Student: The target is bacterial Cu-Zn superoxide dismutase.

Target sequence: MRDITPATNFIHTLMQSPPDASAWIAGGNNFPSISGLARFYATEYEGTLVEVEVFGLPNVAAPGSSNFYGMHIHENGVCVSPFTSAGAHYSRTPAKHPNHSGDMPPLLGNQGYAWMAFYDKRFTIPEIIGKSLIIHRMPDNFTTQPAGDSGERIACGVIK

Starting minibinder: SNEYRPIVSVEGGTLTIIMLIDSMPEVDEDELAAILRGFVDLLAGTDALAPDALVRIRLVDRAGNTSEETFRLEDDFDYHRFFR

Computed backbone of the complex, before any changes:
Amino acid sequence: MRDITPATNFIHTLMQSPPDASAWIAGGNNFPSISGLARFYATEYEGTLVEVEVFGLPNVAAPGSSNFYGMHIHENGVCVSPFTSAGAHYSRTPAKHPNHSGDMPPLLGNQGYAWMAFYDKRFTIPEIIGKSLIIHRMPDNFTTQPAGDSGERIACGVIK
Amino acid sequence: SNEYRPIVSVEGGTLTIIMLIDSMPEVDEDELAAILRGFVDLLAGTDALAPDALVRIRLVDRAGNTSEETFRLEDDFDYHRFFR
Repeated sequence: MRDITPATNFIHTLMQSPPDASAWIAGGNNFPSISGLARFYATEYEGTLVEVEVFGLPNVAAPGSSNFYGMHIHENGVCVSPFTSAGAHYSRTPAKHPNHSGDMPPLLGNQGYAWMAFYDKRFTIPEIIGKSLIIHRMPDNFTTQPAGDSGERIACGVIK
Repeated sequence: SNEYRPIVSVEGGTLTIIMLIDSMPEVDEDELAAILRGFVDLLAGTDALAPDALVRIRLVDRAGNTSEETFRLEDDFDYHRFFR
């Protein structure tokens, strides 16, 4: 019989349902090769399952290090390069990085490709419709304000 | 060679990573160990994880081979243990 955990339930959800929201991700003016898709799934649990797939990411790692890219939901669904109009990280209640509602695990890239899924209880799908998902050039260090020193906003998608 | 496709959750104060890879026998062990350490180190800053939080990591390849370790975030864990 199948081992049912939040992680294994996420895989089953991805195989059984259309997404409840999505964001088509496009690179900014300095990174036109980036494209991708984020899908958001309501779960039987309290949280949201997120699947993100991205192509064309730049190599940003120091030699011997891995390519991690900060990723966050931003308050405004405005994807105009360099994405300053997207505003700050979305948060349902006042918070500091890394505890905004929109603060997410980093993407792990390999030769420009990244795929990740994660479970998040800090937002609901209705509350993020019309906001933006932004990928940053550098890893999120999960300590520095306001964005974990994750650097330039290199790609953006409006959550619909 | 290997694609690294993480599934990540933080639930009940526990960090869980399921890392989907292509082939356990052919994986670059040093590279994957560094990737896993990097994920854990980056995520250690969330307010959902205490210093003694449990970390569960499972590697799964396309053939169904698995390797799993559980440790506390504050431990000096040797990430090469997945390959022994």

All structures and binding outcomes here are computed predictions, not measurements.

Binder R5, in the first strand, rests against target W115. Does R5S increase binding, decrease it or leave it unchanged?

Tutor: It decreases predicted binding, so the start remains our reference, the best design so far. Serine still touches W115, but probably covers less of the ring than arginine's long side chain does.

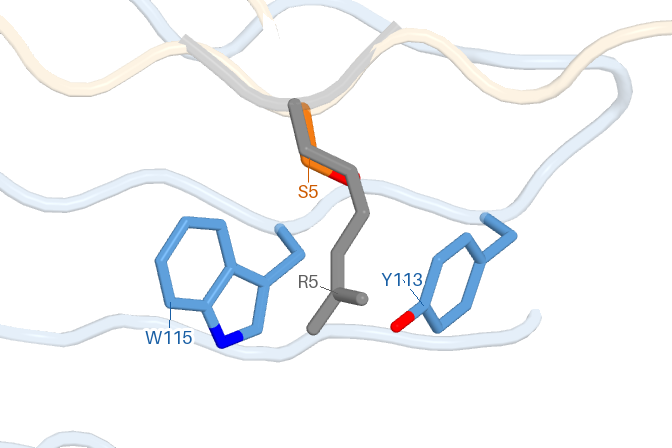
R5S beside target Y113 and W115, with the old side chain gray, the new one orange and target residues blue. Here and below, any dashes link polar atoms that lie close in one sampled model; the text counts only contacts that most of the models share.

Student: With valine facing W115 instead, does the R5V design bind more tightly than the reference?

Tutor: No, it is predicted to bind far less tightly. Valine keeps that contact, while binder I7 loses its own with W115. That may contribute, although new contacts appear elsewhere.

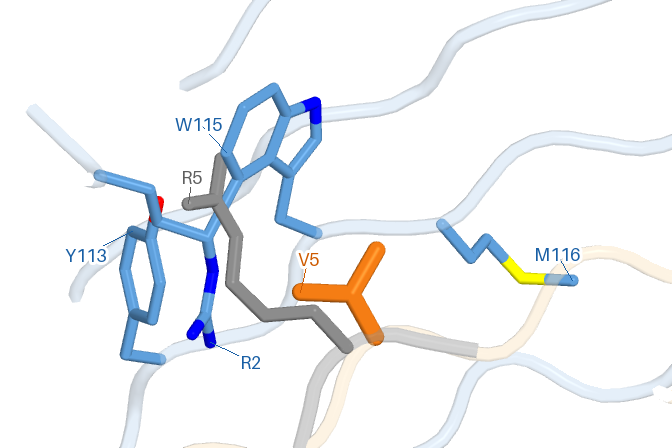
R5V with target R2, Y113, W115 and M116.

Student: Binder L42, in the first helix, lies against target F68, P106, P139 and F142. Should I worry that L42N might wreck binding?

Tutor: Yes, binding is predicted to worsen sharply, and the binder can no longer be placed reliably. A polar amide probably suits these aromatic and proline rings poorly.

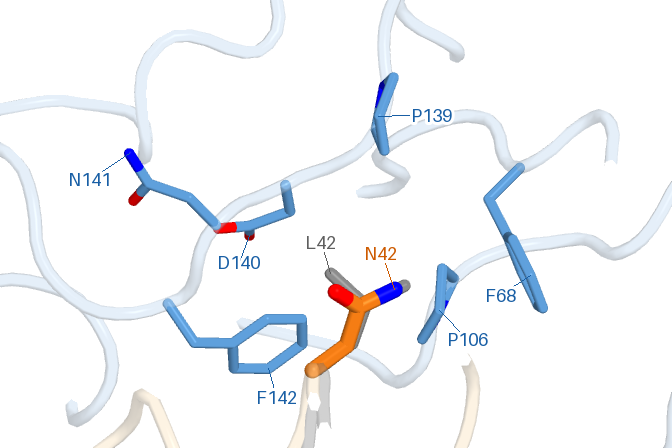
L42N laid onto the reference pose, near target F68, P106, P139 and F142.

Student: Back at binder R5 and its partner, target W115, does R5I make a weaker binder?

Tutor: Yes, far weaker in the prediction. Isoleucine still touches W115, so the contacts don't explain it. Valine and isoleucine both fare worse than serine, which suggests that branching near the backbone fits badly here.

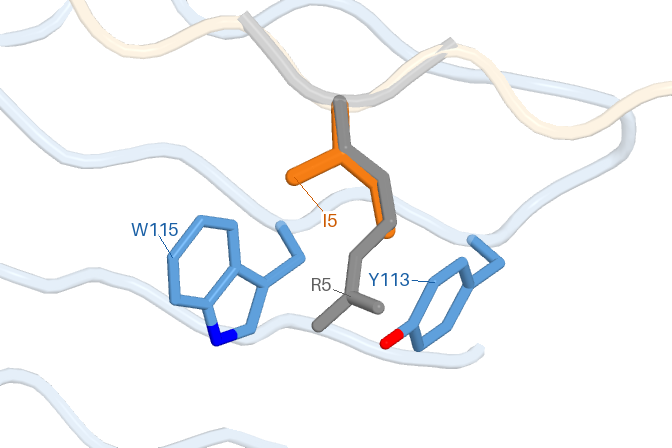
R5I beside target Y113 and W115.

Student: Binder V8, in the first strand, makes backbone hydrogen bonds with target A117 and Y119. What is the net effect of V8Y?

Tutor: A net loss in predicted binding. Tyrosine reaches target P105 and F118, but the bond to Y119 disappears, and binder L43 leaves target F142. The bulky ring may disturb the pairing of the strands.

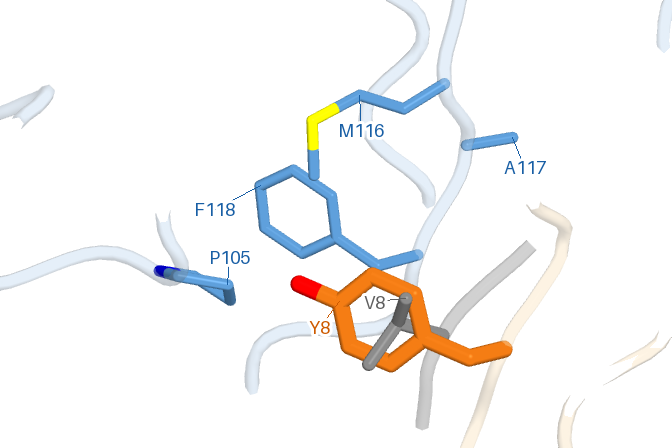
V8Y with target P105, M116, A117 and F118.

Student: Binder E3, in the opening loop, leans on target Y113. How does E3I change affinity?

Tutor: It is predicted to raise it greatly, and this design becomes the reference. Isoleucine touches both Y113 and target N110. Binder Y4 gains a backbone hydrogen bond to N110, binder P6 meets target L108, and binder S9 meets the target's own P6. A nonpolar side chain probably sits better against the tyrosine ring than a charged one.

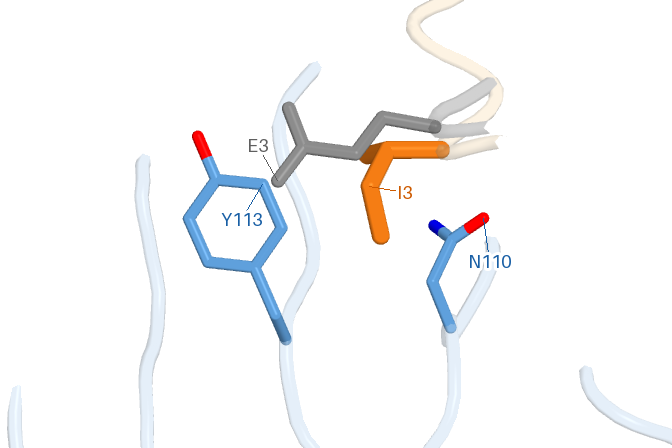
E3I beside target N110 and Y113.

Student: Binder I3 now lies against target N110 and Y113. Is binding increased, decreased or unchanged by I3Q?

Tutor: Decreased, by the prediction. Glutamine keeps both contacts and adds hydrogen bonds to N110, but the three gains elsewhere that came with isoleucine vanish. New polar contacts may not repay the cost of shedding water.

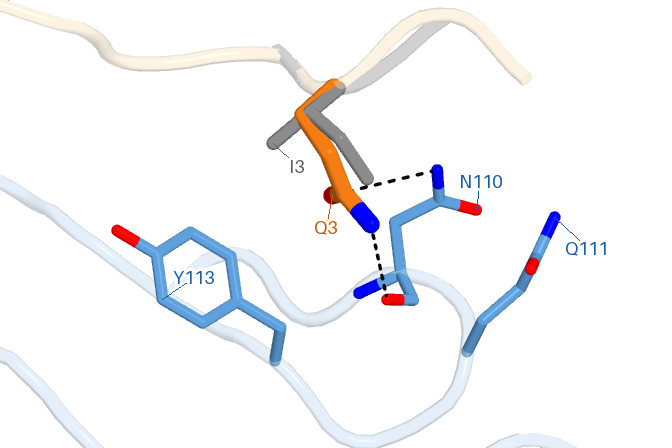
I3Q with target N110, Q111 and Y113.

Student: Binder P6, in the first strand, touches target L108 and M116 and pairs with the backbone of A117. Does the P6I design bind more tightly than the reference?

Tutor: No, it is expected to bind less tightly. Isoleucine adds a backbone bond to target W115 but loses M116, and binder V8 loses its bond to target Y119. Proline may shape the strand for better pairing farther along.

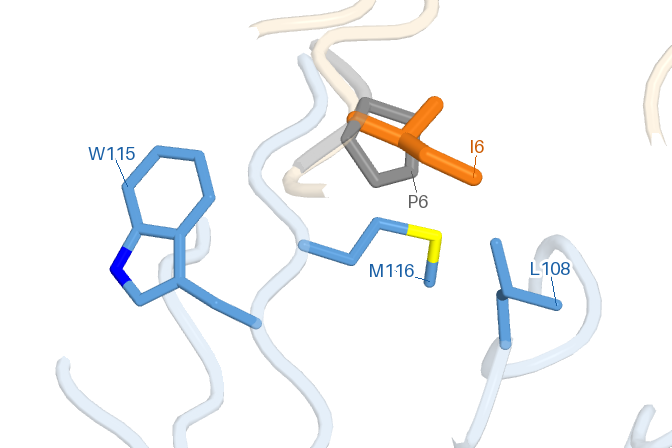
P6I with target L108, W115 and M116.

Student: In the current reference, binder L42 contacts target F68 and F142. I'm worried L42Y might ruin binding. Should I be?

Tutor: No, it seems to leave predicted binding alone, and the reference keeps leucine. Tyrosine gives up F68 but touches target M104, P105, P106 and F142, and hydrogen-bonds to the M104 backbone. Unlike asparagine, it offers a broad nonpolar face, which may be why it is tolerated.

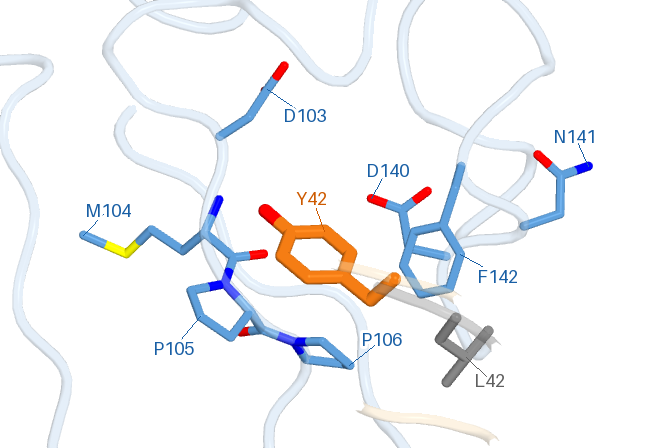
L42Y among target M104, P105, P106 and F142.

Student: Binder D47, at the end of the first helix, touches and hydrogen-bonds to target N99. Does D47Y make a weaker binder?

Tutor: No, a stronger one in the prediction, so it joins E3I in the reference. Tyrosine leaves N99 for target P105 and R122, while binder T46 gains contact with target M104 and a backbone hydrogen bond to R122. This new packing seems to outweigh some lost contacts with target L108 and F142.

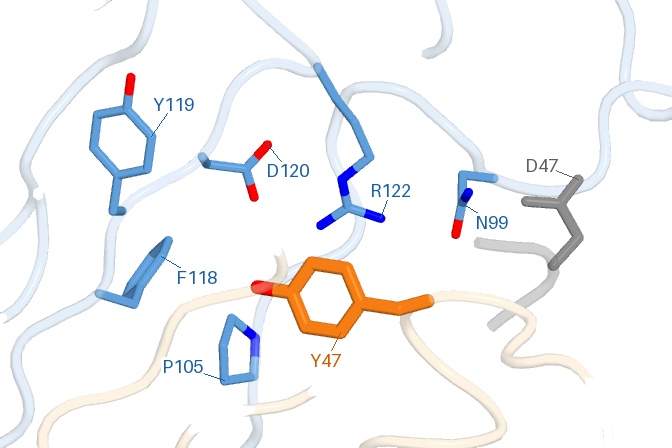
D47Y, with the old binder laid onto the new pose, near target N99, P105 and R122.

Student: Binder A48, in the following loop, only grazes target N99. What is the net effect of A48D?

Tutor: No net effect on computed binding, so alanine stays. Aspartate is just as marginal a partner for N99, probably leaving its charge in water.

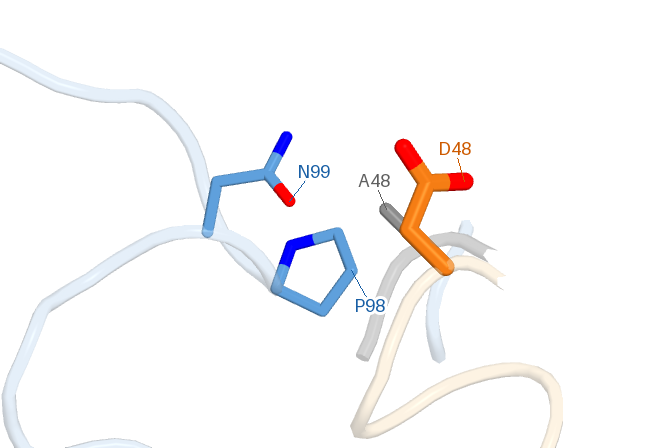
A48D near target P98 and N99.

Student: Binder G45, in the first helix, hardly reaches target F142. How does G45V change affinity?

Tutor: It probably leaves it unchanged, going by the prediction, and glycine stays. Valine does settle against F142, but that extra contact apparently adds little.

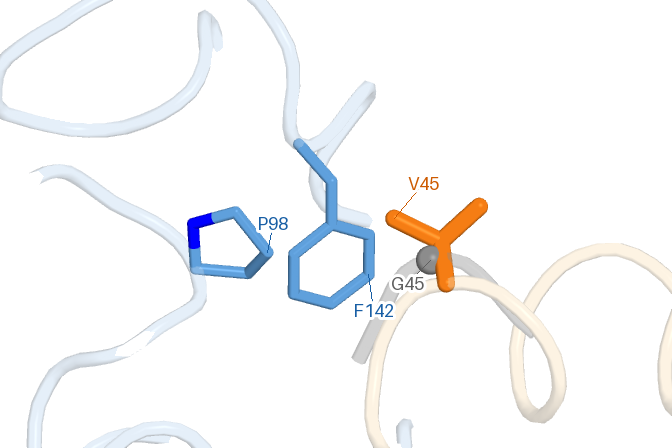
G45V near target P98 and F142.

Student: Binder F39, in the same helix, sits against target F68 and P106. Would you class binding with F39E as increased, decreased or unchanged?

Tutor: Greatly decreased in the prediction, with no dependable bound arrangement to inspect. The likely cause is replacing an aromatic ring with a charge on a hydrophobic patch.

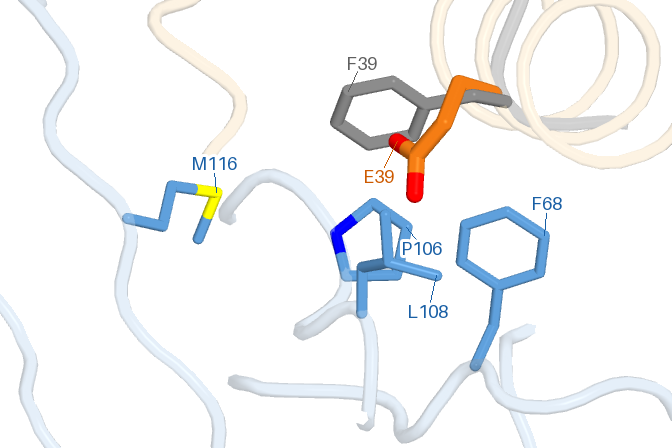
F39E laid onto the reference pose, near target F68, P106, L108 and M116.

Student: Binder Y4, in the opening loop, makes a backbone hydrogen bond to target N110. Does the Y4H design bind more tightly than the reference?

Tutor: No, about as tightly, as modelled, so tyrosine stays. Histidine keeps that bond and adds another to N110. The backbone may matter more than the side chain here.

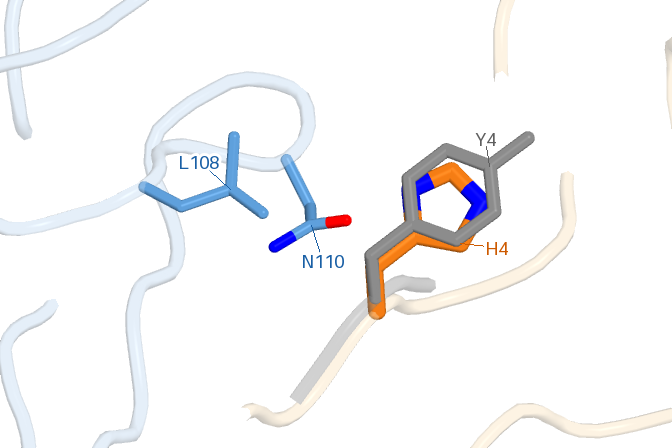
Y4H beside target L108 and N110.

Student: Binder Y47 rests on target P105 and R122. Should I worry about losing its hydroxyl in Y47F?

Tutor: No, predicted binding holds about steady, and the reference is unchanged. Phenylalanine keeps both contacts, suggesting that the ring does the work.

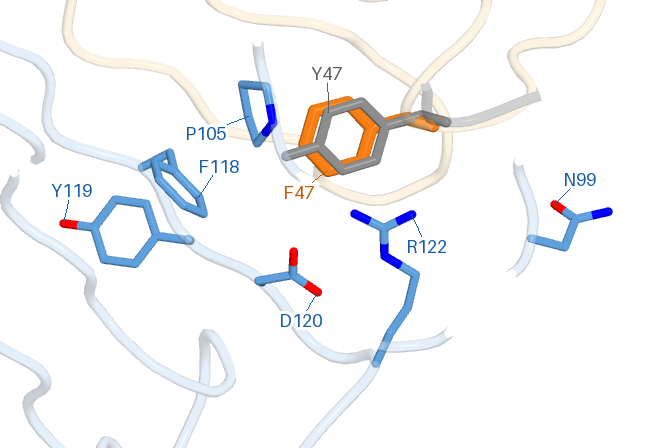
Y47F with target N99, P105, F118 and R122.

Student: Binder I7, in the first strand, contacts target A7, W115 and A117. Does I7M weaken binding?

Tutor: No, computed binding is essentially unchanged, and isoleucine stays. Methionine keeps W115 and swaps the alanines for target F10 and I11, apparently an even trade of hydrophobic contacts.

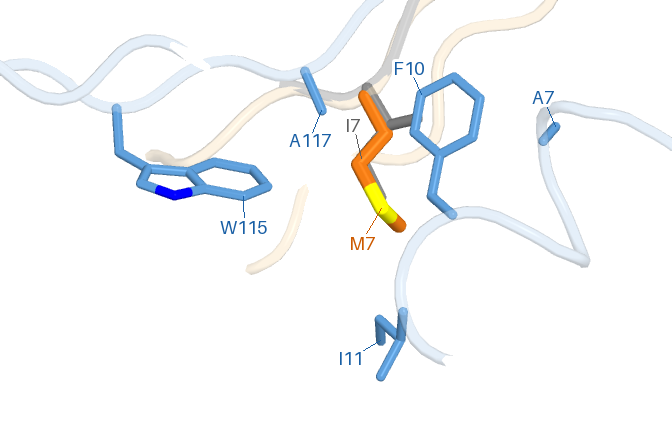
I7M among target A7, F10, I11, W115 and A117.

Student: Binder T46, in the first helix, touches target M104 and makes a backbone hydrogen bond to R122. What is the net effect of T46I?

Tutor: No net effect is predicted, so threonine stays. Isoleucine only skims target D103, M104, P105 and R122. The contacts don't explain why loosening this spot costs so little.

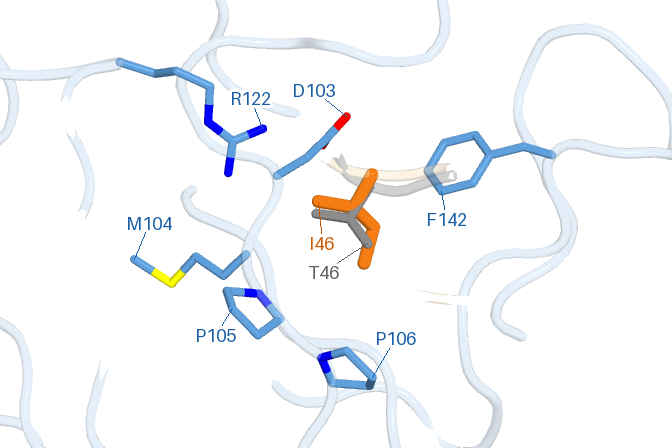
T46I near target D103, M104, P105 and R122.

Student: Which design is best overall?

Tutor: E3I/D47Y, which has a confidently modelled interface and is predicted to bind far better than the start.

Its sequence: SNIYRPIVSVEGGTLTIIMLIDSMPEVDEDELAAILRGFVDLLAGTYALAPDALVRIRLVDRAGNTSEETFRLEDDFDYHRFFR

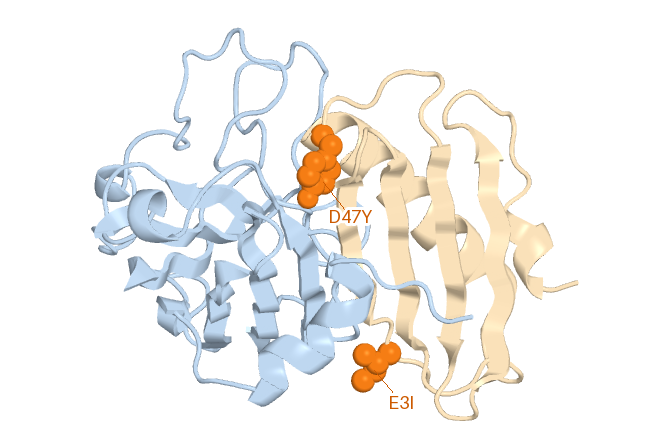
The whole final complex, with the target pale blue, the binder pale orange and the E3I/D47Y side chains as orange spheres.

Student: What does this target want from a binder?

Tutor: The predictions favor a strand that pairs with the backbone of target A117 and Y119, alongside a helix that covers the target's nonpolar loops.

Along the binder's opening loop and strand, they favor isoleucine at 3 against target Y113, arginine at 5 over target W115, proline at 6, isoleucine or methionine at 7, and compact valine at 8. In the helix, they favor phenylalanine at 39 and leucine or tyrosine at 42, around target F68 and P106, plus an aromatic ring at 47 against target P105 and R122. Binder positions 4, 45, 46 and 48 each tolerate the one substitution tried.

They disfavor a charge at 39, a small polar residue at 42, polar side chains at 3, short or beta-branched ones at 5, and substitutions at 6 or 8 that cost the backbone bond to target Y119.